# Substitutions in a nanobody designed against holo-[acyl-carrier-protein] synthase

The target was holo-[acyl-carrier-protein] synthase from Ignavibacteriota.

Target sequence: MVEGVGIDIIEVSRIQKSIEDYGELFKDKVFTREEKAYCSEKPFPYQHYAARFAAKEAFSKATGTGWNDTFSWQEVEVINEASGKPYLRLRGLALKNVGRKRVFLSLSHSGDYVAAVVVIEG

Starting nanobody, numbered sequentially rather than by an antibody scheme: QVQLVETGGGLVQAGGSLRLSCATSGFELFIDQTGWYRQAPGKERELVASIRILSDPEYADSVKGRFTISRDNAKNTISLEMNSLKPDDTAVYYCNIRQSDSSNKSNWGQGTQVTVSS

The two are predicted to dock like this:
Amino acid sequence: MVEGVGIDIIEVSRIQKSIEDYGELFKDKVFTREEKAYCSEKPFPYQHYAARFAAKEAFSKATGTGWNDTFSWQEVEVINEASGKPYLRLRGLALKNVGRKRVFLSLSHSGDYVAAVVVIEG
Amino acid sequence: QVQLVETGGGLVQAGGSLRLSCATSGFELFIDQTGWYRQAPGKERELVASIRILSDPEYADSVKGRFTISRDNAKNTISLEMNSLKPDDTAVYYCNIRQSDSSNKSNWGQGTQVTVSS
């Protein structure tokens, strides 16, 4: 049974500007070391950073609690399988909030926009 | 160490204005989620306005068009400009910052009283 759905759309250019203006301060607060490594190896890293940002926002919305009491950006990590398929790896309070439920992630991009959808199924 | 100190509360007549200010230290206001909450006597604390990273400010329906949240990263302040005040706006107003690091800690000030008389 679907227990939550979250969607987020973000402009890649807004992520790029944030990274340009705040550098590692922004990146270290939002992304894990593994996410930074993955994104930085890509020819267009900002698109991949934007996708991860959107995925984390979509997850927050899918839980229905928002950011008021549960988890940090670092606890929700986007991982790509060898095929390129993305999924969410959860830690800490984010993991405890979800429990044994299944979490699905889908990413899409068009032009300057990235969209992320998260579905939580009990 | 982190600190949040609210100022600017007081007594005002209906239709009047107040500006609340929250002095902060130990935060990165651009990145951390910031907001104002309020609690009226006998009621639960409710969100008034918030700013999330890379999003437009969000407002409770009851204050839209009347209240404006802003932040000044250089001065480490979060402000709430309140116009067209109504008696129903009477409450203790709290500044809140949720840190985005692994602690995910929500931080609250001690609050400032706003009283709007008829």

All structures, and the effect of every substitution, were computational predictions rather than measurements.

## Ile53Leu + Ser100Lys

The Ile53Leu + Ser100Lys mutant was expected to bind more strongly than the starting nanobody, the initial reference. In CDR2, Leu53 lay against the same aromatic target residues as isoleucine had: Phe26, Phe53 and Trp73. In CDR3, where serine had only grazed the target, the longer Lys100 formed a salt bridge with target Asp69 and rested against Trp73, with a hydrogen bond between their backbones. These additions suggested that lysine contributed, although neither substitution was tested alone. Both were carried into the new reference.

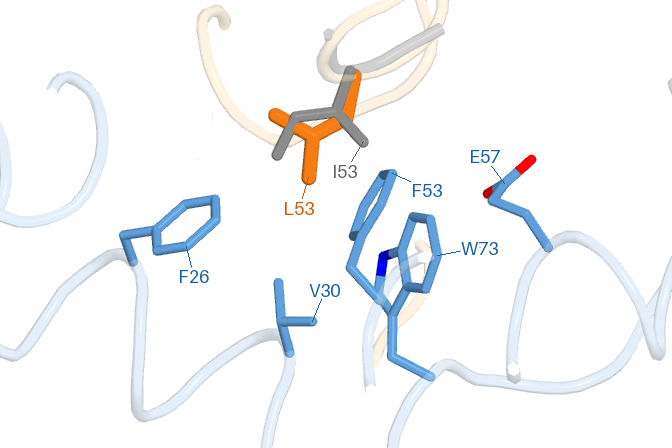
Ile53Leu, with the old side chain in gray, the new one in orange and target residues, including Phe26, Phe53 and Trp73, in blue. Dashes in these pictures mark polar contacts in a single prediction; a bond that most other predictions lack is treated as absent in the text.

## Ser102Tyr

With Ser102Tyr, the predicted strength of binding grew. Serine at this CDR3 position had scarcely reached target Ser72, whereas tyrosine lay against target Gln74 and made a backbone hydrogen bond to it. Elsewhere, binder Arg52 gained a salt bridge with target Asp69, and the contacts around target Trp67 were rearranged, so the benefit may have been partly indirect. This mutant became the reference.

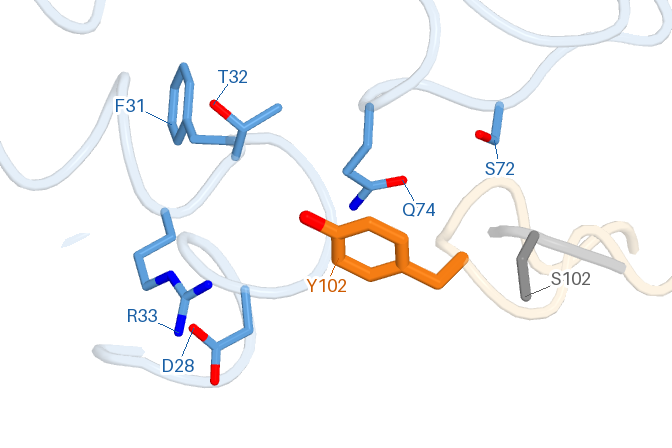
Ser102Tyr, with target residues including Ser72 and Gln74.

## Ile31Tyr + Glu58Ile + Tyr102Phe

The modelled affinity of Ile31Tyr + Glu58Ile + Tyr102Phe sank far below that of the reference. In CDR1, Tyr31 exchanged contact with target Tyr22 for contact with Phe26, including a hydrogen bond to its backbone, while neighboring binder Asp32 lost its salt bridge with target Lys29. Ile58 stayed against target Trp67, and Phe102 lacked the backbone hydrogen bond to target Gln74. The lost polar interactions may have outweighed the new one, and the reference was retained.

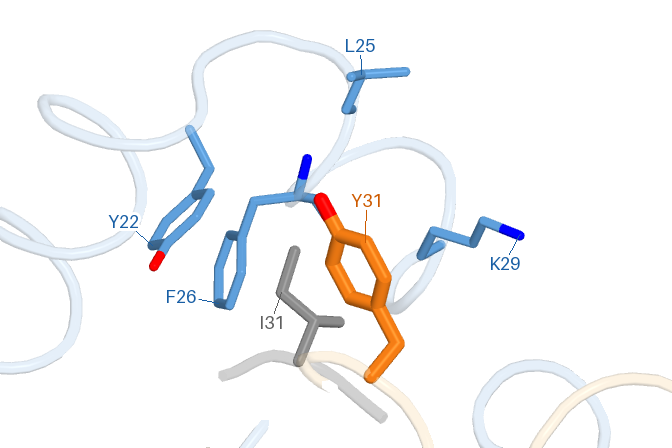
Ile31Tyr beside target Tyr22, Leu25, Phe26 and Lys29.

## Glu28Ile

When Glu28Ile was modelled, the complex was greatly destabilized. Glutamate in CDR1 had rested against target Leu25, which isoleucine, although more hydrophobic, hardly reached. Binder Ile31 also left target Tyr22, and binder Arg98 lost its hydrogen bond to the backbone of target Thr70. The cost therefore seemed to extend beyond the substituted site, and Glu28 was kept.

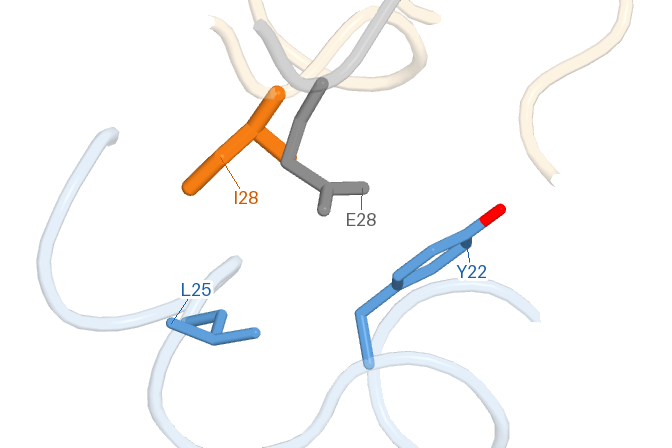
Glu28Ile beside target Tyr22 and Leu25.

## Phe30Ala + Ile31Leu

For Phe30Ala + Ile31Leu, binding was expected to be stronger than that of the reference. Removing the ring at position 30 gave up contact with target Ser18 but preserved that with Tyr22. Leu31 retained target Tyr22, Leu25 and Lys29 and additionally reached Phe26. A small residue next to a differently branched one may have let CDR1 settle more closely on this largely hydrophobic helical surface. Both substitutions entered the reference.

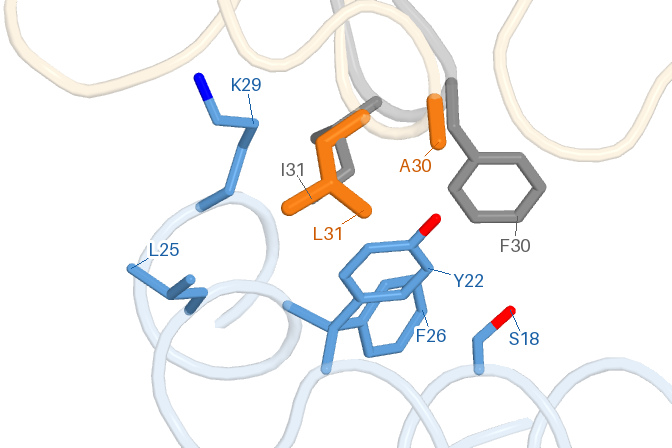
Phe30Ala + Ile31Leu with target Ser18, Tyr22, Leu25, Phe26 and Lys29.

## Glu58Asn + Gln99Asp

With Glu58Asn + Gln99Asp, the computed strength of binding shrank sharply. Asn58 lay against target Trp67 as glutamate had, and Asp99, replacing a glutamine without a stable partner, only brushed target Lys29. Binder Arg98 lost its hold on target Thr70, and binder Glu28 left target Tyr22. The substituted residues' own contacts did not explain so large a decline, and the mutant was set aside.

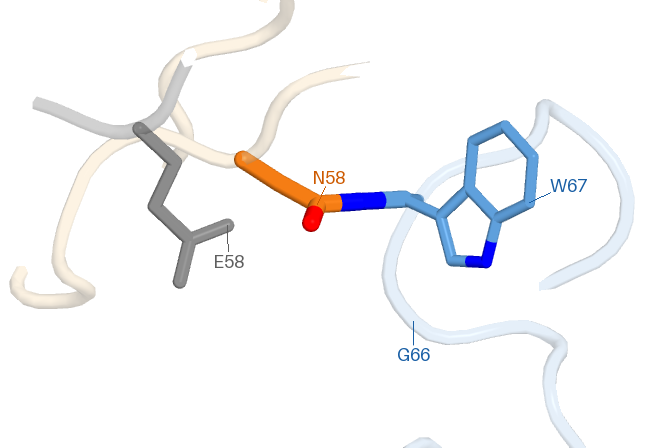
Glu58Asn beside target Gly66 and Trp67.

## Ala30Trp + Leu31Met + Tyr102His

The predicted affinity of Ala30Trp + Leu31Met + Tyr102His fell far below that of the reference. Trp30 spread from target Tyr22 onto Leu25 and Phe26, but Met31 retained only Lys29 of the target residues that leucine had covered. The bulky indole appeared to have displaced its neighbor from the hydrophobic patch. His102 also lost the contacts with target Gln74. None of the substitutions was kept.

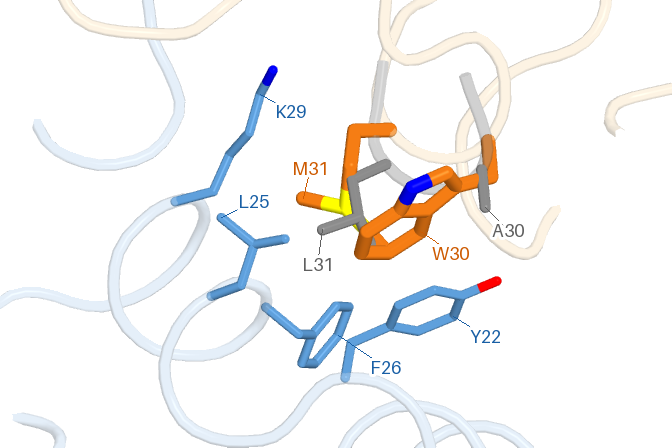
Ala30Trp + Leu31Met with target Tyr22, Leu25, Phe26 and Lys29.

## Glu28Ile + Asp101Gly

Modelling Glu28Ile + Asp101Gly gave a much less stable complex, with the nanobody in a different pose. Ile28 met target Leu25 and Lys29 as well as Tyr22, the partner of glutamate, while glycine removed the salt bridge between binder Asp101 and target Lys29. Because Glu28Ile had already been unfavorable alone, the decline could not be assigned simply to the missing charge pair. The reference was unchanged.

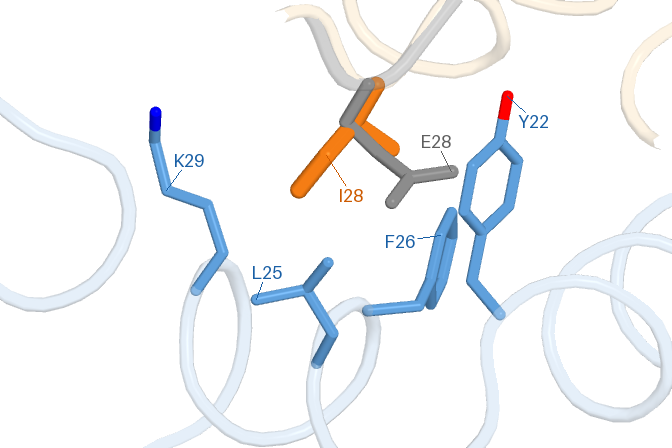
Glu28Ile with target Tyr22, Leu25, Phe26 and Lys29, the earlier binder superimposed on the new pose.

## Arg52Ile + Leu53Ile

The Arg52Ile + Leu53Ile mutant was expected to bind far more weakly than the reference. Arg52 had formed a salt bridge with target Glu57 and a hydrogen bond to the Gly66 backbone while lying against Trp67. Ile52 contacted target Trp67 and Trp73 but could supply neither polar interaction. Ile53 kept target Phe26 and lost Phe53 and Trp73, both of which it had reached in the starting nanobody, suggesting that Arg52 also helped to position the loop. The mutant was discarded.

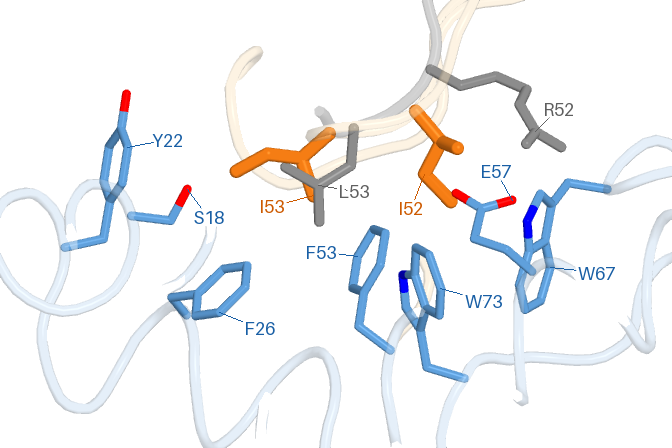
Arg52Ile + Leu53Ile with target residues including Phe26, Phe53, Glu57, Trp67 and Trp73.

## Gln99Asp + Asp101Gly + Tyr102Glu

With Gln99Asp + Asp101Gly + Tyr102Glu, the predicted strength of binding increased. Position 99, previously without a stable partner, took over the salt bridge to target Lys29 from position 101. Gly101 made only glancing contacts, and Glu102 gave up the backbone hydrogen bond to target Gln74, merely skimming it and Arg91. Gln99Asp and Asp101Gly had each appeared in an unfavorable mutant, so moving the carboxylate may have suited CDR3 better than adding or removing one, although the accompanying substitutions also differed. All three were carried forward.

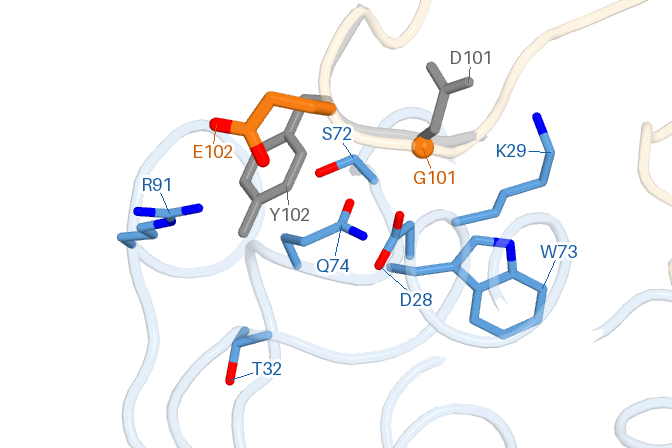
Asp101Gly + Tyr102Glu with target residues including Lys29, Gln74 and Arg91.

## Leu31Glu + Arg98Gly

The computed affinity of Leu31Glu + Arg98Gly dropped far below that of the reference. The mutant could not be placed reliably on the target, so only the former contacts could be interpreted. Leu31 had covered the patch around target Leu25 and Phe26, where burying a carboxylate would probably be costly. Arg98 had formed a salt bridge with target Asp69 and hydrogen bonds to the backbone of Asp69, Thr70 and Phe71, beyond the reach of glycine. Neither substitution was retained.

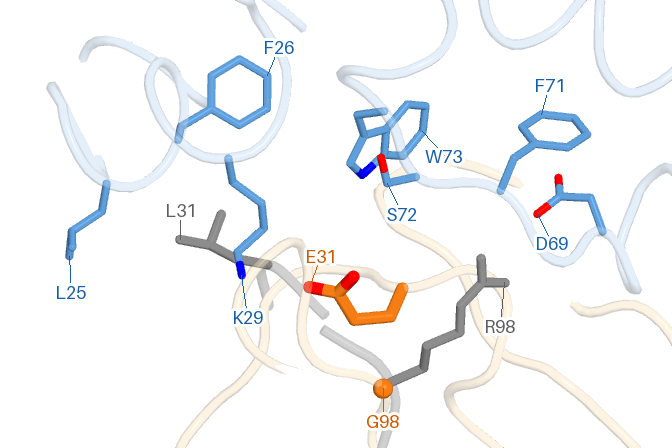
Leu31Glu + Arg98Gly superimposed on the pose of the reference, with target residues including Leu25, Phe26, Asp69 and Phe71.

## Leu54Gln + Arg98Met

When Leu54Gln + Arg98Met was modelled, the complex was strongly destabilized. Gln54 kept the backbone hydrogen bond to target Arg14 and added a hydrogen bond to Ser18, but lost leucine's nonpolar contacts with Ile10 and Phe26. Met98, long but uncharged, only grazed target Trp67 and Asp69, suggesting that length could not replace the guanidinium group along that loop. The reference stood.

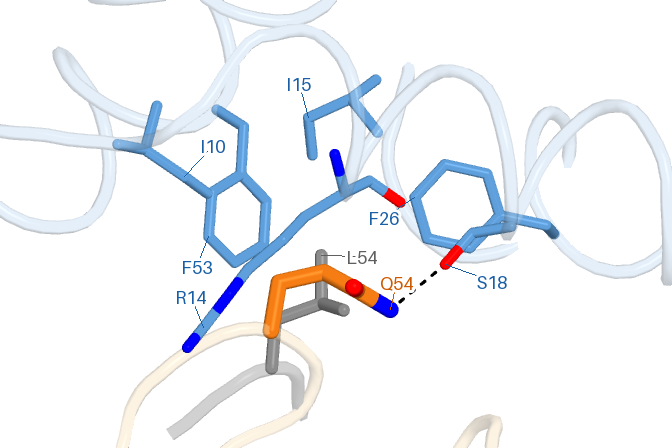
Leu54Gln among target Ile10, Arg14, Ile15, Ser18, Phe26 and Phe53.

## Arg52Phe + Leu54Met

For Arg52Phe + Leu54Met, binding was expected to be much weaker than that of the reference. Met54 preserved leucine's contacts and added target Ile15. Phe52 lay against target Trp67 and Trp73 but forfeited the salt bridges with Glu57 and Asp69 and the hydrogen bond to Gly66. Binder Arg98 also lost part of its hold on the target loop. Aromatic contact apparently did not compensate for this polar network, and the mutant was dropped.

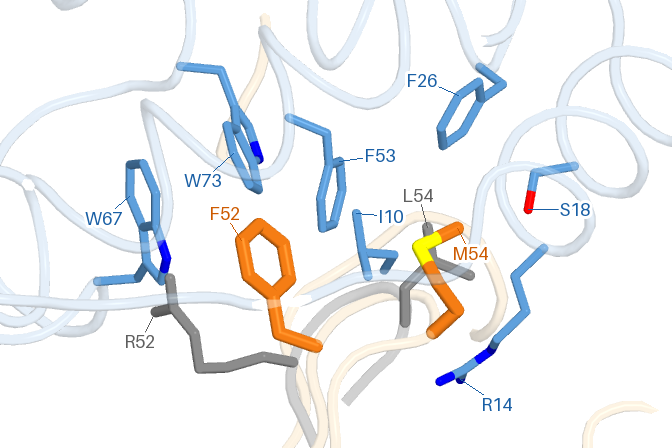
Arg52Phe + Leu54Met with target residues including Arg14, Phe53, Trp67 and Trp73.

## Gln33His + Arg98Asn + Asp99Tyr

With Gln33His + Arg98Asn + Asp99Tyr, the modelled strength of binding shrank greatly, and the pose shifted. His33 rested against target Trp67 and Trp73 in place of glutamine's hydrogen bond to the Trp67 backbone. The shorter Asn98 hardly reached the target loop that arginine had held, and Tyr99 lost the salt bridge with target Lys29. Each substitution removed polar interactions, so any could have contributed, and none was kept.

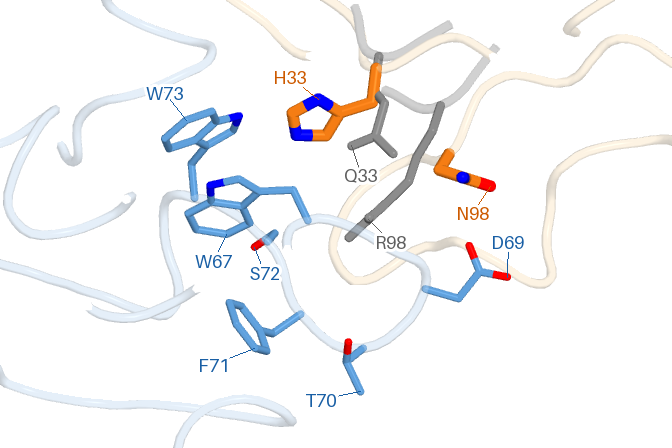
Gln33His + Arg98Asn with target residues including Trp67, Asp69, Thr70 and Trp73.

## Leu31Asp + Ser50Met

The predicted affinity of Leu31Asp + Ser50Met sank far below that of the reference. Asp31 withdrew from target Tyr22, Leu25 and Phe26 and remained only marginally near Lys29, despite their opposite charges. Met50 contacted target Trp67 as serine had. Together with the mutant containing Leu31Glu, this suggested that position 31 needed a nonpolar side chain, although neither acid was tested alone. The reference was retained.

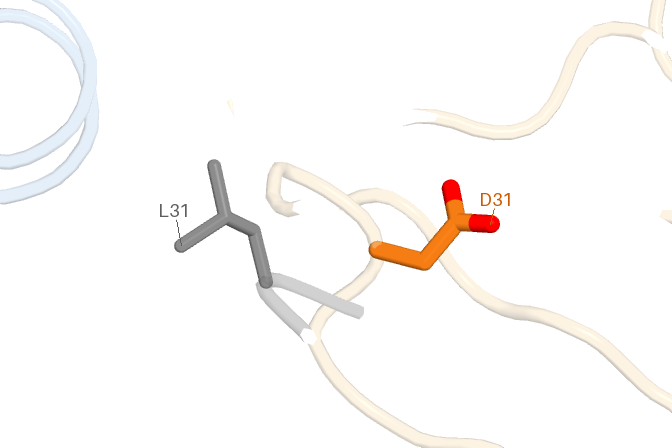
Leu31Asp, with the earlier binder superimposed on the new pose and no target residue near enough to be drawn.

## Glu28His + Arg52Glu

Modelling Glu28His + Arg52Glu destabilized the complex. His28 lost target Tyr22 and only brushed Leu25. Glu52 contacted target Trp73 but placed a negative charge near Glu57, presumably turning an attraction into a repulsion. The contacts did not explain why the decline was smaller than in the mutants with a hydrophobic residue at position 52. Neither substitution was carried forward.

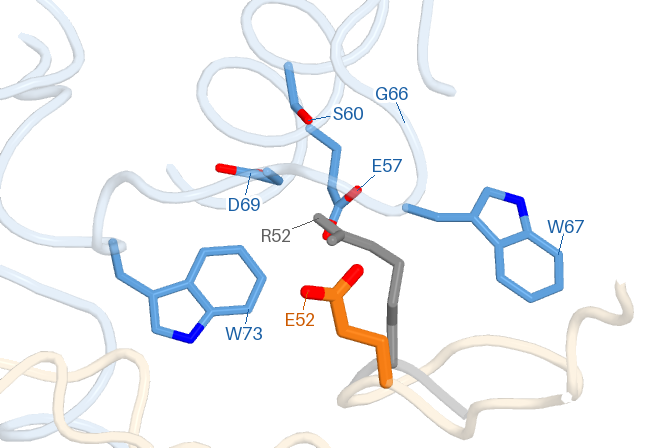
Arg52Glu with target residues including Glu57, Trp67, Asp69 and Trp73.

## Tyr59Leu + Lys100Ile

The Tyr59Leu + Lys100Ile mutant was expected to bind far less strongly than the reference. Tyr59 had only skimmed target Trp67, and leucine found no stable partner. Ile100 lay against target Lys29 and Trp73 but lacked lysine's salt bridge with Asp69 and backbone hydrogen bond with Trp73. This agreed with a contribution from Lys100, although binder Gln33 and Leu47 also lost contacts with the target loop. The mutant was set aside.

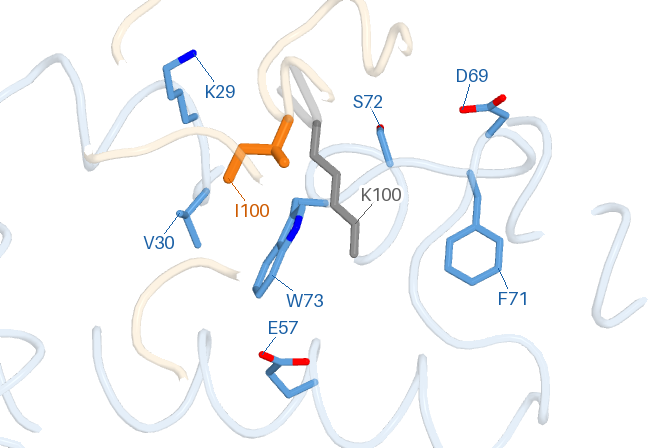
Lys100Ile with target residues including Lys29, Asp69 and Trp73.

## Ala30Leu

With Ala30Leu, the computed strength of binding fell steeply. Like alanine, leucine contacted only target Tyr22, while binder Glu28 lost that same residue and binder Leu47 lost target Asn68. The extra bulk found no new partner and may have disturbed the seating of CDR1, in keeping with the designs carrying phenylalanine or tryptophan here. Ala30 was kept.

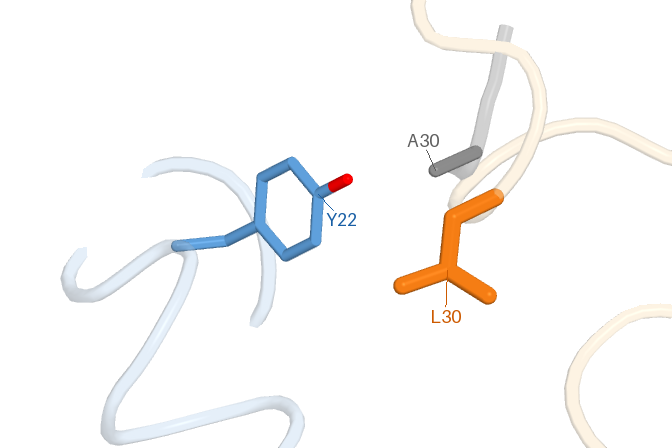
Ala30Leu beside target Tyr22.

## The final design and the preferences of the target

The best design carried Phe30Ala + Ile31Leu + Ile53Leu + Gln99Asp + Ser100Lys + Asp101Gly + Ser102Glu and was predicted to bind far more strongly than the starting nanobody.

Final sequence: QVQLVETGGGLVQAGGSLRLSCATSGFELALDQTGWYRQAPGKERELVASIRLLSDPEYADSVKGRFTISRDNAKNTISLEMNSLKPDDTAVYYCNIRDKGESNKSNWGQGTQVTVSS

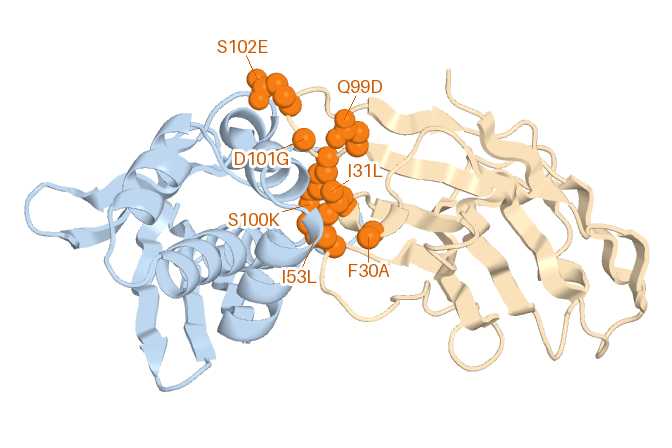
The final complex, with the target in pale blue, the binder in pale orange and the side chains that differ from the start as orange spheres.

The predictions favored aliphatic side chains against the target's hydrophobic helices. Binder Leu31 covered target Tyr22, Leu25 and Phe26, while binder Leu53 and Leu54 shared target Phe26 and Phe53. Alongside them, single substitutions supported a small residue at binder position 30 and glutamate over isoleucine at position 28.

Around this patch, the predictions favored complementary charges: binder Arg52 against target Glu57 and Asp69, binder Arg98 and Lys100 against target Asp69 and the adjoining loop backbone, and binder Asp32 and Asp99 against target Lys29. They disfavored bulk at position 30, an acid at position 31, a polar residue at position 54, and replacement of the basic residues at positions 52, 98 and 100, even where new hydrophobic contacts formed. Most of these preferences were inferred from combined substitutions and were therefore less certain for any individual position.